Stepwise redesign of a nanobody against the UPF0298 protein FRX51_05115

The nanobody studied here covers a surface of the UPF0298 protein FRX51_05115 where a helix lies beside strands. The helix presents E49 and L52; the strand residues include L8 and the run K62, T63, V64, L65 and P66. Around them lie K6, A45, T70 and Y68. The surface is therefore largely greasy, with an acidic residue, E49, on one side and lysines at K6 and K62. Nothing here was tested at the bench: the structures and every effect on binding are model predictions.

Target, UPF0298 protein FRX51_05115: MFERQKRLGLLVYLYYNRDAKKLSQYGDKIYHSKKMRYLLLYVNAEGAEQILAEISQLNYVKTVLPSYFTDINQEFVGNLQE

Starting nanobody: QVQLQESGGGLVQPGGSLRLSCAASGDVSSILYTGWYRQSPGKQRELVATIFKSGTAQHVYSVKGRFTISRENAKNAWYLQMNSLKPEDTGVYYCHAVFNDLTDSWGQGTQVTVSS

Computed backbone of the complex, before any changes:
């Protein structure tokens, strides 16, 4: 019997694309839109508020918002590989 | 089964203010975070703001400084204070709640119209 890990997406909007690398410590990088200057991270839903609060205090982050993906926990919608 | 009911929409002139309210029936202790979405004609529904149970709040950049999400735990209610309204803010505003088990609920929507 396997319990699926619930994960929450965080949309992290940046002033500069070069700062996206600094966010890898917080979660799994799913997609980086260089045009729109945001990074999509997946984090465990447990603890997501604390991670969001930490990211929101970073001086290179414009804003961070939750993004909800319960129906796709088996597959990723984005691809960060070049 | 949590039900959400919005109120406070209406017609307002550019530069005006409105306060939207969302009342929850049921056990709000299971709510992880709540938010407001909006949908303008011809556009997809978009997130406006979110607030976690502890009060951690975030807004989309286009409304920062004009809109403020808040919550009143004693009343099981959340609010969106909208100041300096622009015609581009016109749309149907939906209250949204996400629960600890990552299920969710939506309100029915309230119309906000910003026009001369």
């Amino acid at each position: 019997m396997f319990e699926r890990q619930k994960r929450l997406g965080l949309l992290v909007y940046l002033y500069y694309n070069r700062d996206a690398k600094k966010l890898s410590q917080y979660g799994d990088k799913i997609y980086h839109s260089k045009k729109m200057r945001y990074l999509l991270l997946y984090v465990n839903a447990e603890g997501a508020e604390q991670i969001l609060a930490e990211i929101s205090q970073l001086n290179y982050v414009k804003t961070v918002l939750p993004s909800y993906f319960t129906d796709i926990n088996q597959e990723f919608v984005g691809n960060l590989q070049e | 089964q949590v039900q959400l009911q919005e109120s406070g929409g209406g017609l307002v002139q550019p530069g005006g203010s409105l306060r939207l309210s969302c009342a929850a029936s049921g056990d709000v202790s299971s709510i992880l975070y709540t938010g407001w979405y909006r949908q303008s004609p011809g556009k997809q529904r978009e997130l406006v703001a979110t607030i976690f149970k502890s009060g951690t709040a975030q807004h989309v950049y286009s409304v920062k400084g004009r809109f403020t999400i808040s919550r009143e735990n004693a009343k099981n209610a959340w609010y969106l204070q909208m100041n300096s309204l622009k015609p581009e803010d016109t749309g149907v505003y939906y209250c949204h709640a996400v629960f600890n088990d990552l299920t969710d609920s939506w309100g029915q929507g309230t119309q906000v119209t910003v026009s001369s």

Residues are numbered sequentially along each chain, not by an antibody scheme. In the starting model, CDR2 of the binder did most of the work. Its F52 lay against target E49 and L52, S54 and T56 hydrogen-bonded to E49, and Q58 packed on L52 and V64 while bonding to T63. Y33 in CDR1 covered L8 and P66, and CDR3 reached K6, A45, T70 and Y68 through L102, V98 and D104. Each design below carried one or more swaps and was compared with the best design so far.

The opening design combined Y33W in CDR1 with D104W in CDR3. Y33 had packed on target L8 and P66, and D104 had rested against Y68. Together the swaps were predicted to destabilize the complex, so the starting nanobody was kept. The model gave no pose clear enough to show where either tryptophan went. Both new side chains are bulkier than the old ones, which may have crowded the site, but the two effects cannot be separated.

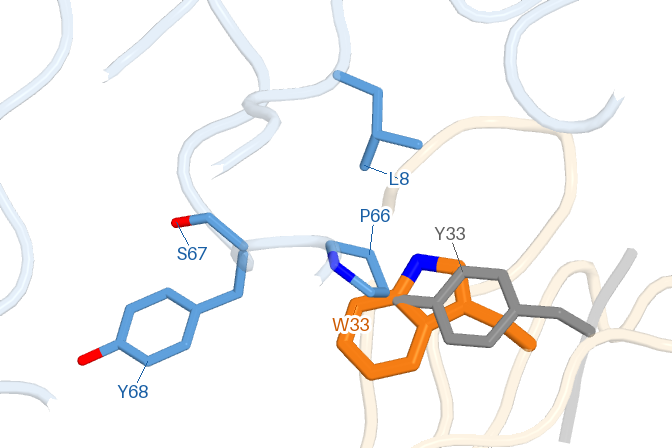
Close-up of Y33W, with the old side chain in gray, the new one in orange and target residues L8, P66, S67 and Y68 in blue. In every panel, a dashed line is a polar contact in that particular model; the description keeps to bonds found in a majority of the models.

S54A+H59F came next, both in CDR2. The S54 side chain had hydrogen-bonded to target E49, while H59 had held T63 through its backbone. The predicted effect was positive, and both swaps were carried forward. A54 now bonded to E49 through its backbone, as did G55 and T56, and F59 kept the backbone bond to T63. F52 also gained contact with L8. The loop may have settled closer to E49 once the serine side chain was gone, though the pair does not show which swap helped.

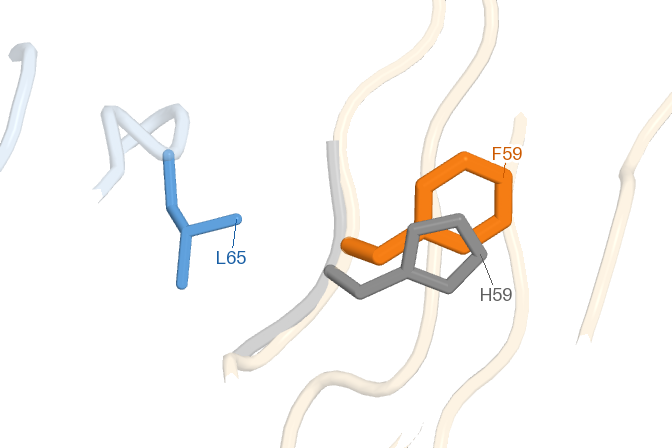
Close-up of H59F beside target residue L65.

F52M was then tried alone. In the best design so far, F52 lay across target L8, E49, L52 and P66. The swap was predicted to destabilize the complex, and F52 was retained. M52 kept only the contact with E49. Methionine is hydrophobic but lacks a flat aromatic ring, which probably left the greasy patch less well covered.

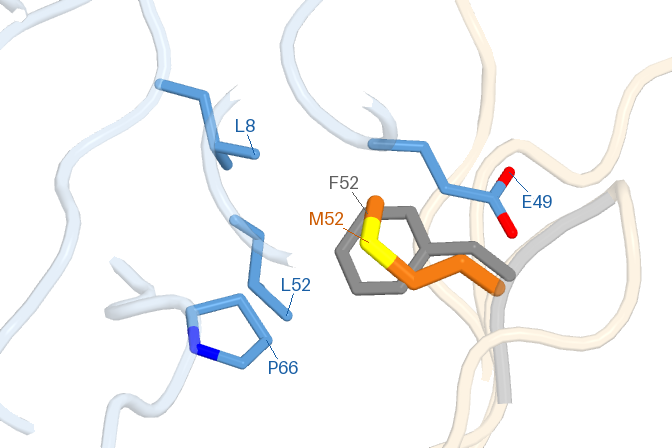
Close-up of F52M near target residues L8, E49, L52 and P66.

In CDR3, L102Y replaced a leucine that packed on target K6. This design, too, had a negative predicted effect and was set aside. Y102 packed on R7 and L8, and its side chain hydrogen-bonded to the backbone of R7, yet contact with K6 was lost and the binder's Y33 came away from L8. The larger side chain may have disturbed its neighbor, so new contacts did not amount to a better interface.

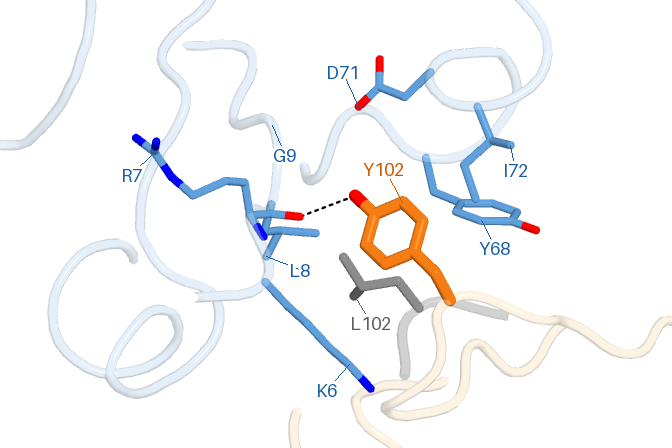
Close-up of L102Y near target residues K6, R7, L8, G9, Y68, D71 and I72.

L32I+D101K altered two residues at the margin of the interface. L32, in CDR1, only grazed target L8 and A45, and D101, in CDR3, just reached K6. The predicted effect was neutral, and the best design so far stood unchanged. I32 had no lasting contact with the target, and K101 still came no closer than the edge of K6. With so little contact before or after, a small effect is unsurprising, although two opposing effects could also have cancelled.

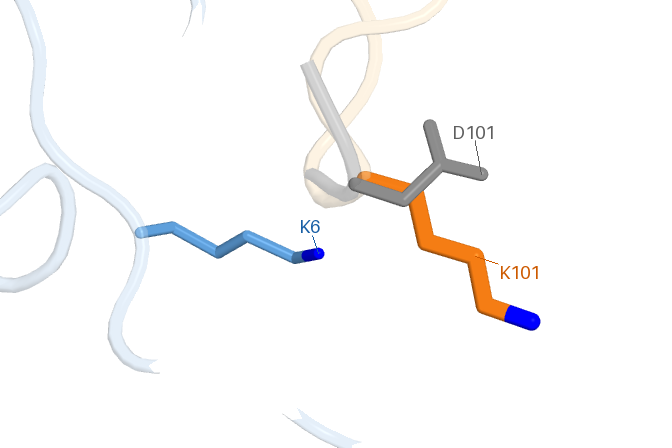
Close-up of D101K near target residue K6.

F52R returned to the center of CDR2, putting a positively charged side chain where F52 had covered target L8, E49, L52 and P66. The swap was predicted to destabilize the complex strongly, and F52 stayed. No dependable pose was obtained for R52. The likely cost was placing a charge among L8, L52 and P66; the nearby acid E49 evidently did not make up for it in the prediction.

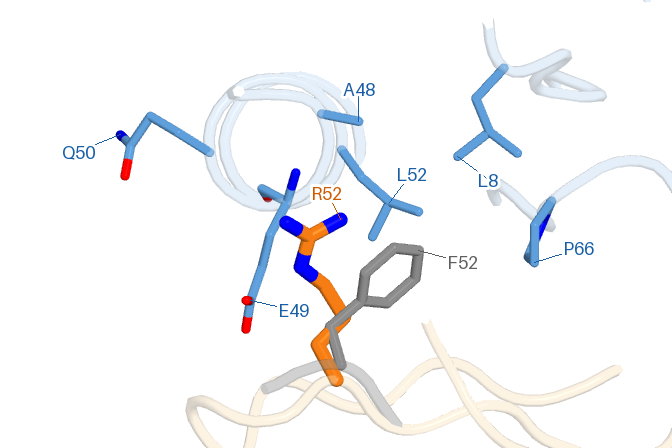
Close-up of F52R laid onto the earlier design's pose, near target residues L8, A48, E49, Q50, L52 and P66.

Y33M tested the CDR1 tyrosine by itself. Y33 had packed on target L8 and P66. The predicted effect was strongly negative, so the tyrosine was kept. M33 still touched P66 but no longer L8. Loss of the aromatic ring is a plausible cause, though one missing contact seems a thin explanation for so large a drop.

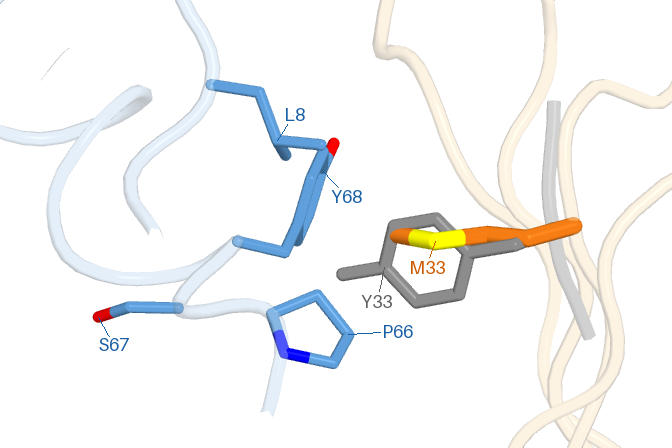
Close-up of Y33M near target residues L8, P66, S67 and Y68.

With T56F, a large aromatic side chain took the place of a small polar one in CDR2. T56 had hydrogen-bonded to target E49 through both backbone and side chain, and had packed on E49 and A53. The design was predicted to destabilize the complex and was not adopted. F56 kept the backbone bond and spread over E49, L52, A53 and S56, but it could not replace the side-chain bond. That lost polar contact with E49 probably outweighed the extra packing.

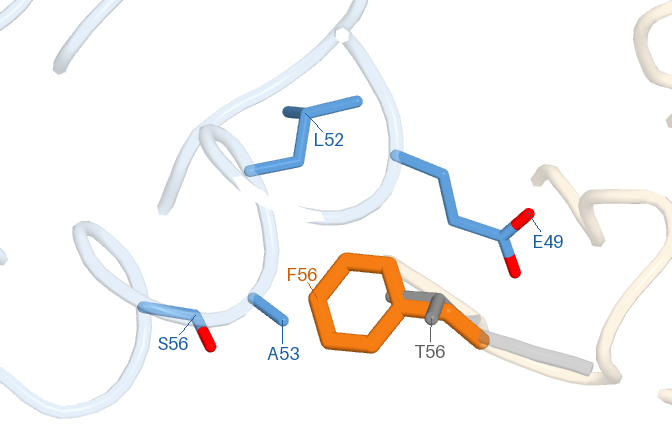
Close-up of T56F near target residues E49, L52, A53 and S56.

L32M went back to the edge of CDR1, where L32 lightly touched target L8 and A45. This swap was predicted to stabilize the complex, and M32 joined the best design so far. The contacts were as slight as before and do not explain the gain.

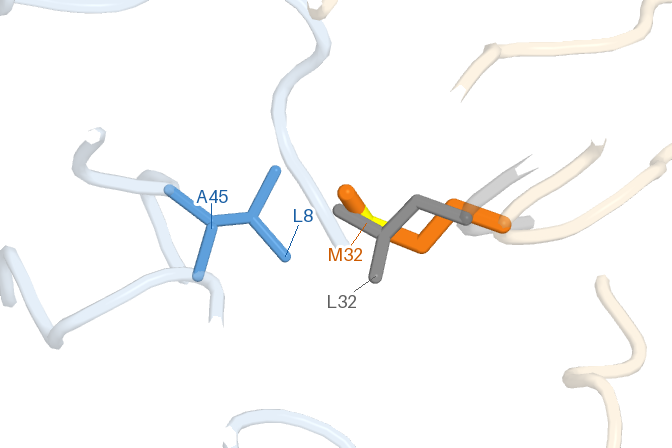
Close-up of L32M near target residues L8 and A45.

G55D+D101G followed. G55 had hydrogen-bonded to target E49 through its backbone, and D101 had only skimmed K6. The pair had a negative predicted effect and was dropped. D55 lost the backbone bond and merely brushed E49, while G101 remained at the fringe of K6. Elsewhere, L102 gained contact with A45 and F52 lost L8. An acid placed beside the acidic E49 would be expected to be repelled, but the share owed to D101G is unknown.

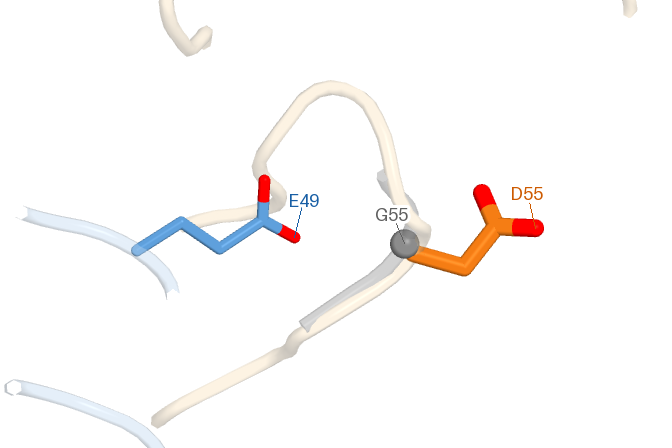
Close-up of G55D near target residue E49.

F52Y+Q58L changed two neighboring CDR2 contacts. F52 covered target L8, E49, L52 and P66; Q58 packed on L52 and V64 and hydrogen-bonded to S56 and T63. Together the swaps were predicted to destabilize the complex strongly, and neither was kept. The new contacts could not be read with confidence. Leucine cannot make the side-chain hydrogen bonds of Q58, and tyrosine brings a hydroxyl group to a greasy patch; either might have contributed.

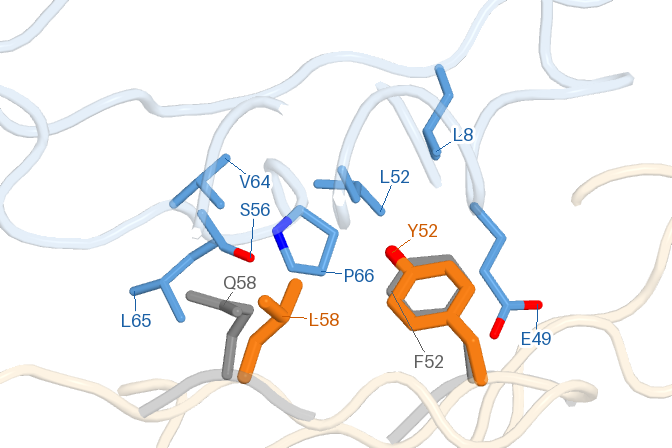
Close-up of Q58L and F52Y near target residues L8, E49, L52, S56, V64, L65 and P66.

F52W+T56S+Q58F altered three CDR2 positions at once. F52 and Q58 had the contacts just described, and T56 bonded to target E49 through backbone and side chain while packing on E49 and A53. The predicted effect was positive, and all three swaps were carried forward. W52 kept every contact of F52 and added A48. S56 retained both kinds of bond to E49 but not the packing on A53, which F58 now covered along with L52 and S56. F58 gave up V64 and the hydrogen bonds of Q58. Broader aromatic cover may have paid for those losses, but the gain belongs to the set.

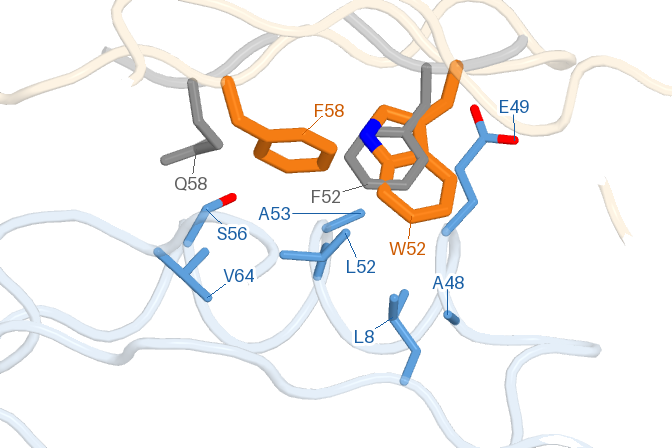
Close-up of F52W and Q58F near target residues L8, A48, E49, L52, A53, S56 and V64.

W52N+S56N+F58Y revisited the same three positions. W52 lay on target L8, A48, E49, L52 and P66; S56 held E49; F58 packed on L52, A53 and S56. This combination was predicted to destabilize the complex strongly, leaving the best design so far as it was. The model did not settle on a reliable pose. Replacing the broad, greasy W52 with small, polar asparagine is a likely contributor, but the other two swaps cannot be cleared.

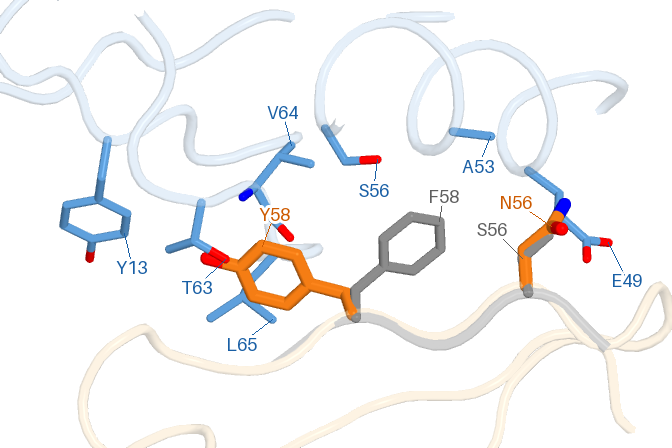
Close-up of F58Y and S56N laid onto the earlier design's pose, near target residues Y13, E49, A53, S56, T63, V64 and L65.

A54K+F58Y+F59M again joined three CDR2 swaps. A54 and F59 had made backbone hydrogen bonds, to target E49 and T63 respectively, and F58 had packed on L52, A53 and S56. The predicted effect was negative, and the swaps were discarded. Both backbone bonds survived. K54 also packed on E49, and Y58 touched L52, S56 and V64 while its side chain bonded to the backbone of A53. However, S56 no longer packed on E49, nor V98 on Y68. These distant losses may have mattered more than the local gains.

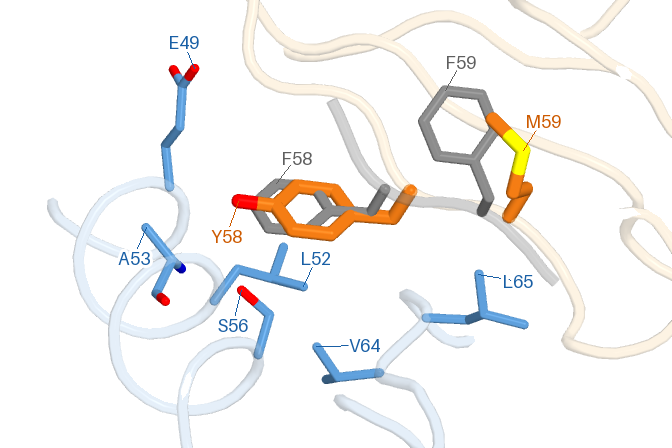
Close-up of F58Y and F59M near target residues E49, L52, A53, S56, V64 and L65.

F58W+L102F enlarged one side chain in CDR2 and another in CDR3. F58 packed on target L52, A53 and S56, and L102 on K6. The design was predicted to be strongly destabilizing and was rejected. Neither new side chain could be placed with confidence. Excess bulk is a reasonable suspicion, but the pair does not reveal where it hurt.

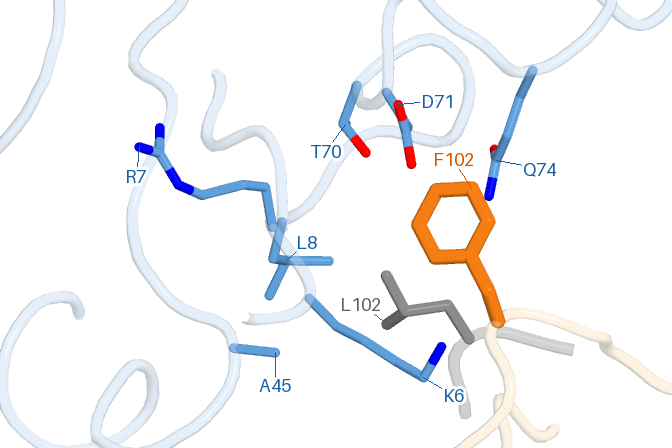
Close-up of L102F laid onto the earlier design's pose, near target residues K6, R7, L8, A45, T70, D71 and Q74.

G55N+L102I paired a CDR2 glycine with the same CDR3 leucine. G55 made a backbone hydrogen bond to target E49, and L102 packed on K6. The predicted effect was strongly negative, and both original residues stayed. No trustworthy pose emerged. Since isoleucine is close to leucine in size and polarity, the added side chain at G55 is the likelier problem, though this was not isolated.

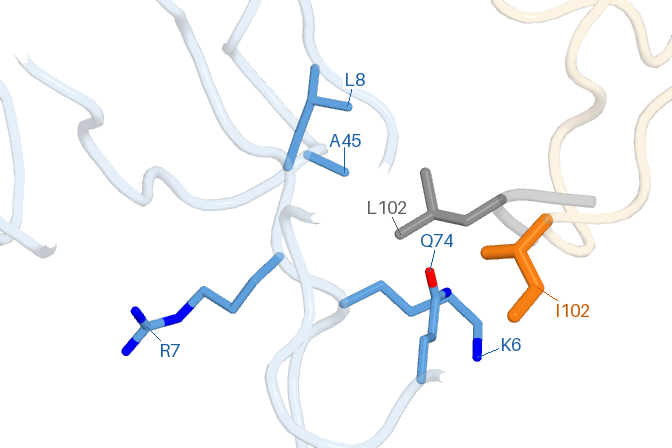
Close-up of L102I laid onto the earlier design's pose, near target residues K6, R7, L8, A45 and Q74.

F58I+L102S reduced two hydrophobic contacts, that of F58 with target L52, A53 and S56 and that of L102 with K6. The pair was predicted to destabilize the complex strongly and was not kept. I58 held only L52, S102 had no lasting contact with the target, and V98 lost Y68. The shrinkage of the greasy surface fits the result, without dividing the blame.

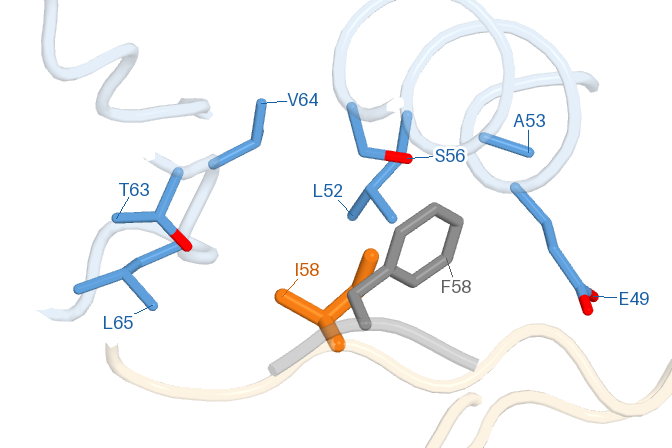
Close-up of F58I near target residues E49, L52, A53, S56, T63, V64 and L65.

A54Y+S56N changed two CDR2 residues facing target E49. A54 bonded to it through its backbone; S56 did so through backbone and side chain and also packed on it. Once more the swaps were predicted to destabilize the complex strongly, and A54 and S56 remained. The contacts of Y54 and N56 could not be resolved. Both side chains are larger than those they replaced, which may have disturbed the close approach to E49.

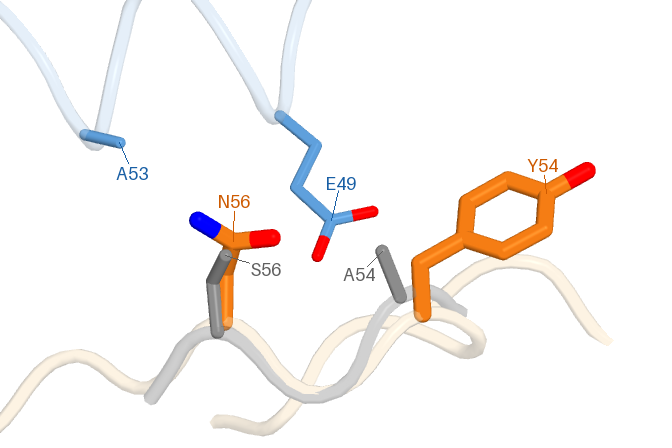
Close-up of A54Y and S56N laid onto the earlier design's pose, near target residues E49 and A53.

The best design overall was therefore the one carrying L32M+F52W+S54A+T56S+Q58F+H59F, predicted to bind far more strongly than the starting nanobody.

Best design: QVQLQESGGGLVQPGGSLRLSCAASGDVSSIMYTGWYRQSPGKQRELVATIWKAGSAFFVYSVKGRFTISRENAKNAWYLQMNSLKPEDTGVYYCHAVFNDLTDSWGQGTQVTVSS

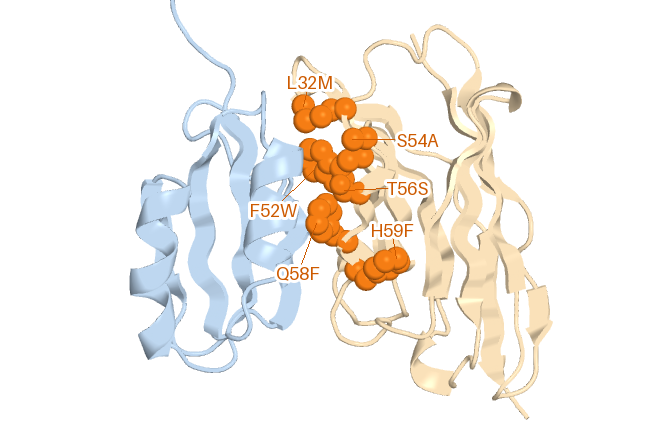
The whole final complex, with the target in pale blue, the binder in pale orange and the side chains that differ from the start shown as orange spheres.

The predictions favor a binder that lays a broad aromatic side chain at position 52 over target L8, A48, E49, L52 and P66. Phenylalanine served there and tryptophan was part of a gain, whereas methionine and arginine each failed alone. Position 58 appears to suit phenylalanine against L52, A53 and S56; other replacements fared badly, but always in company. Around E49, the predictions favor small residues: alanine at 54, glycine at 55, and serine or threonine at 56, where a side-chain hydrogen bond accompanies the backbone one. Bulk at 56 was unfavorable by itself, while the warnings against bulk at 54 and any side chain at 55 come from combined swaps. Tyrosine at 33 is best kept, as is leucine at 102 beside K6, where even a contact-rich tyrosine was unfavorable. Methionine at 32 helped for reasons the contacts do not show. What to avoid, above all, is charge or lost aromatic cover at position 52, and added contacts that disturb the hold on E49.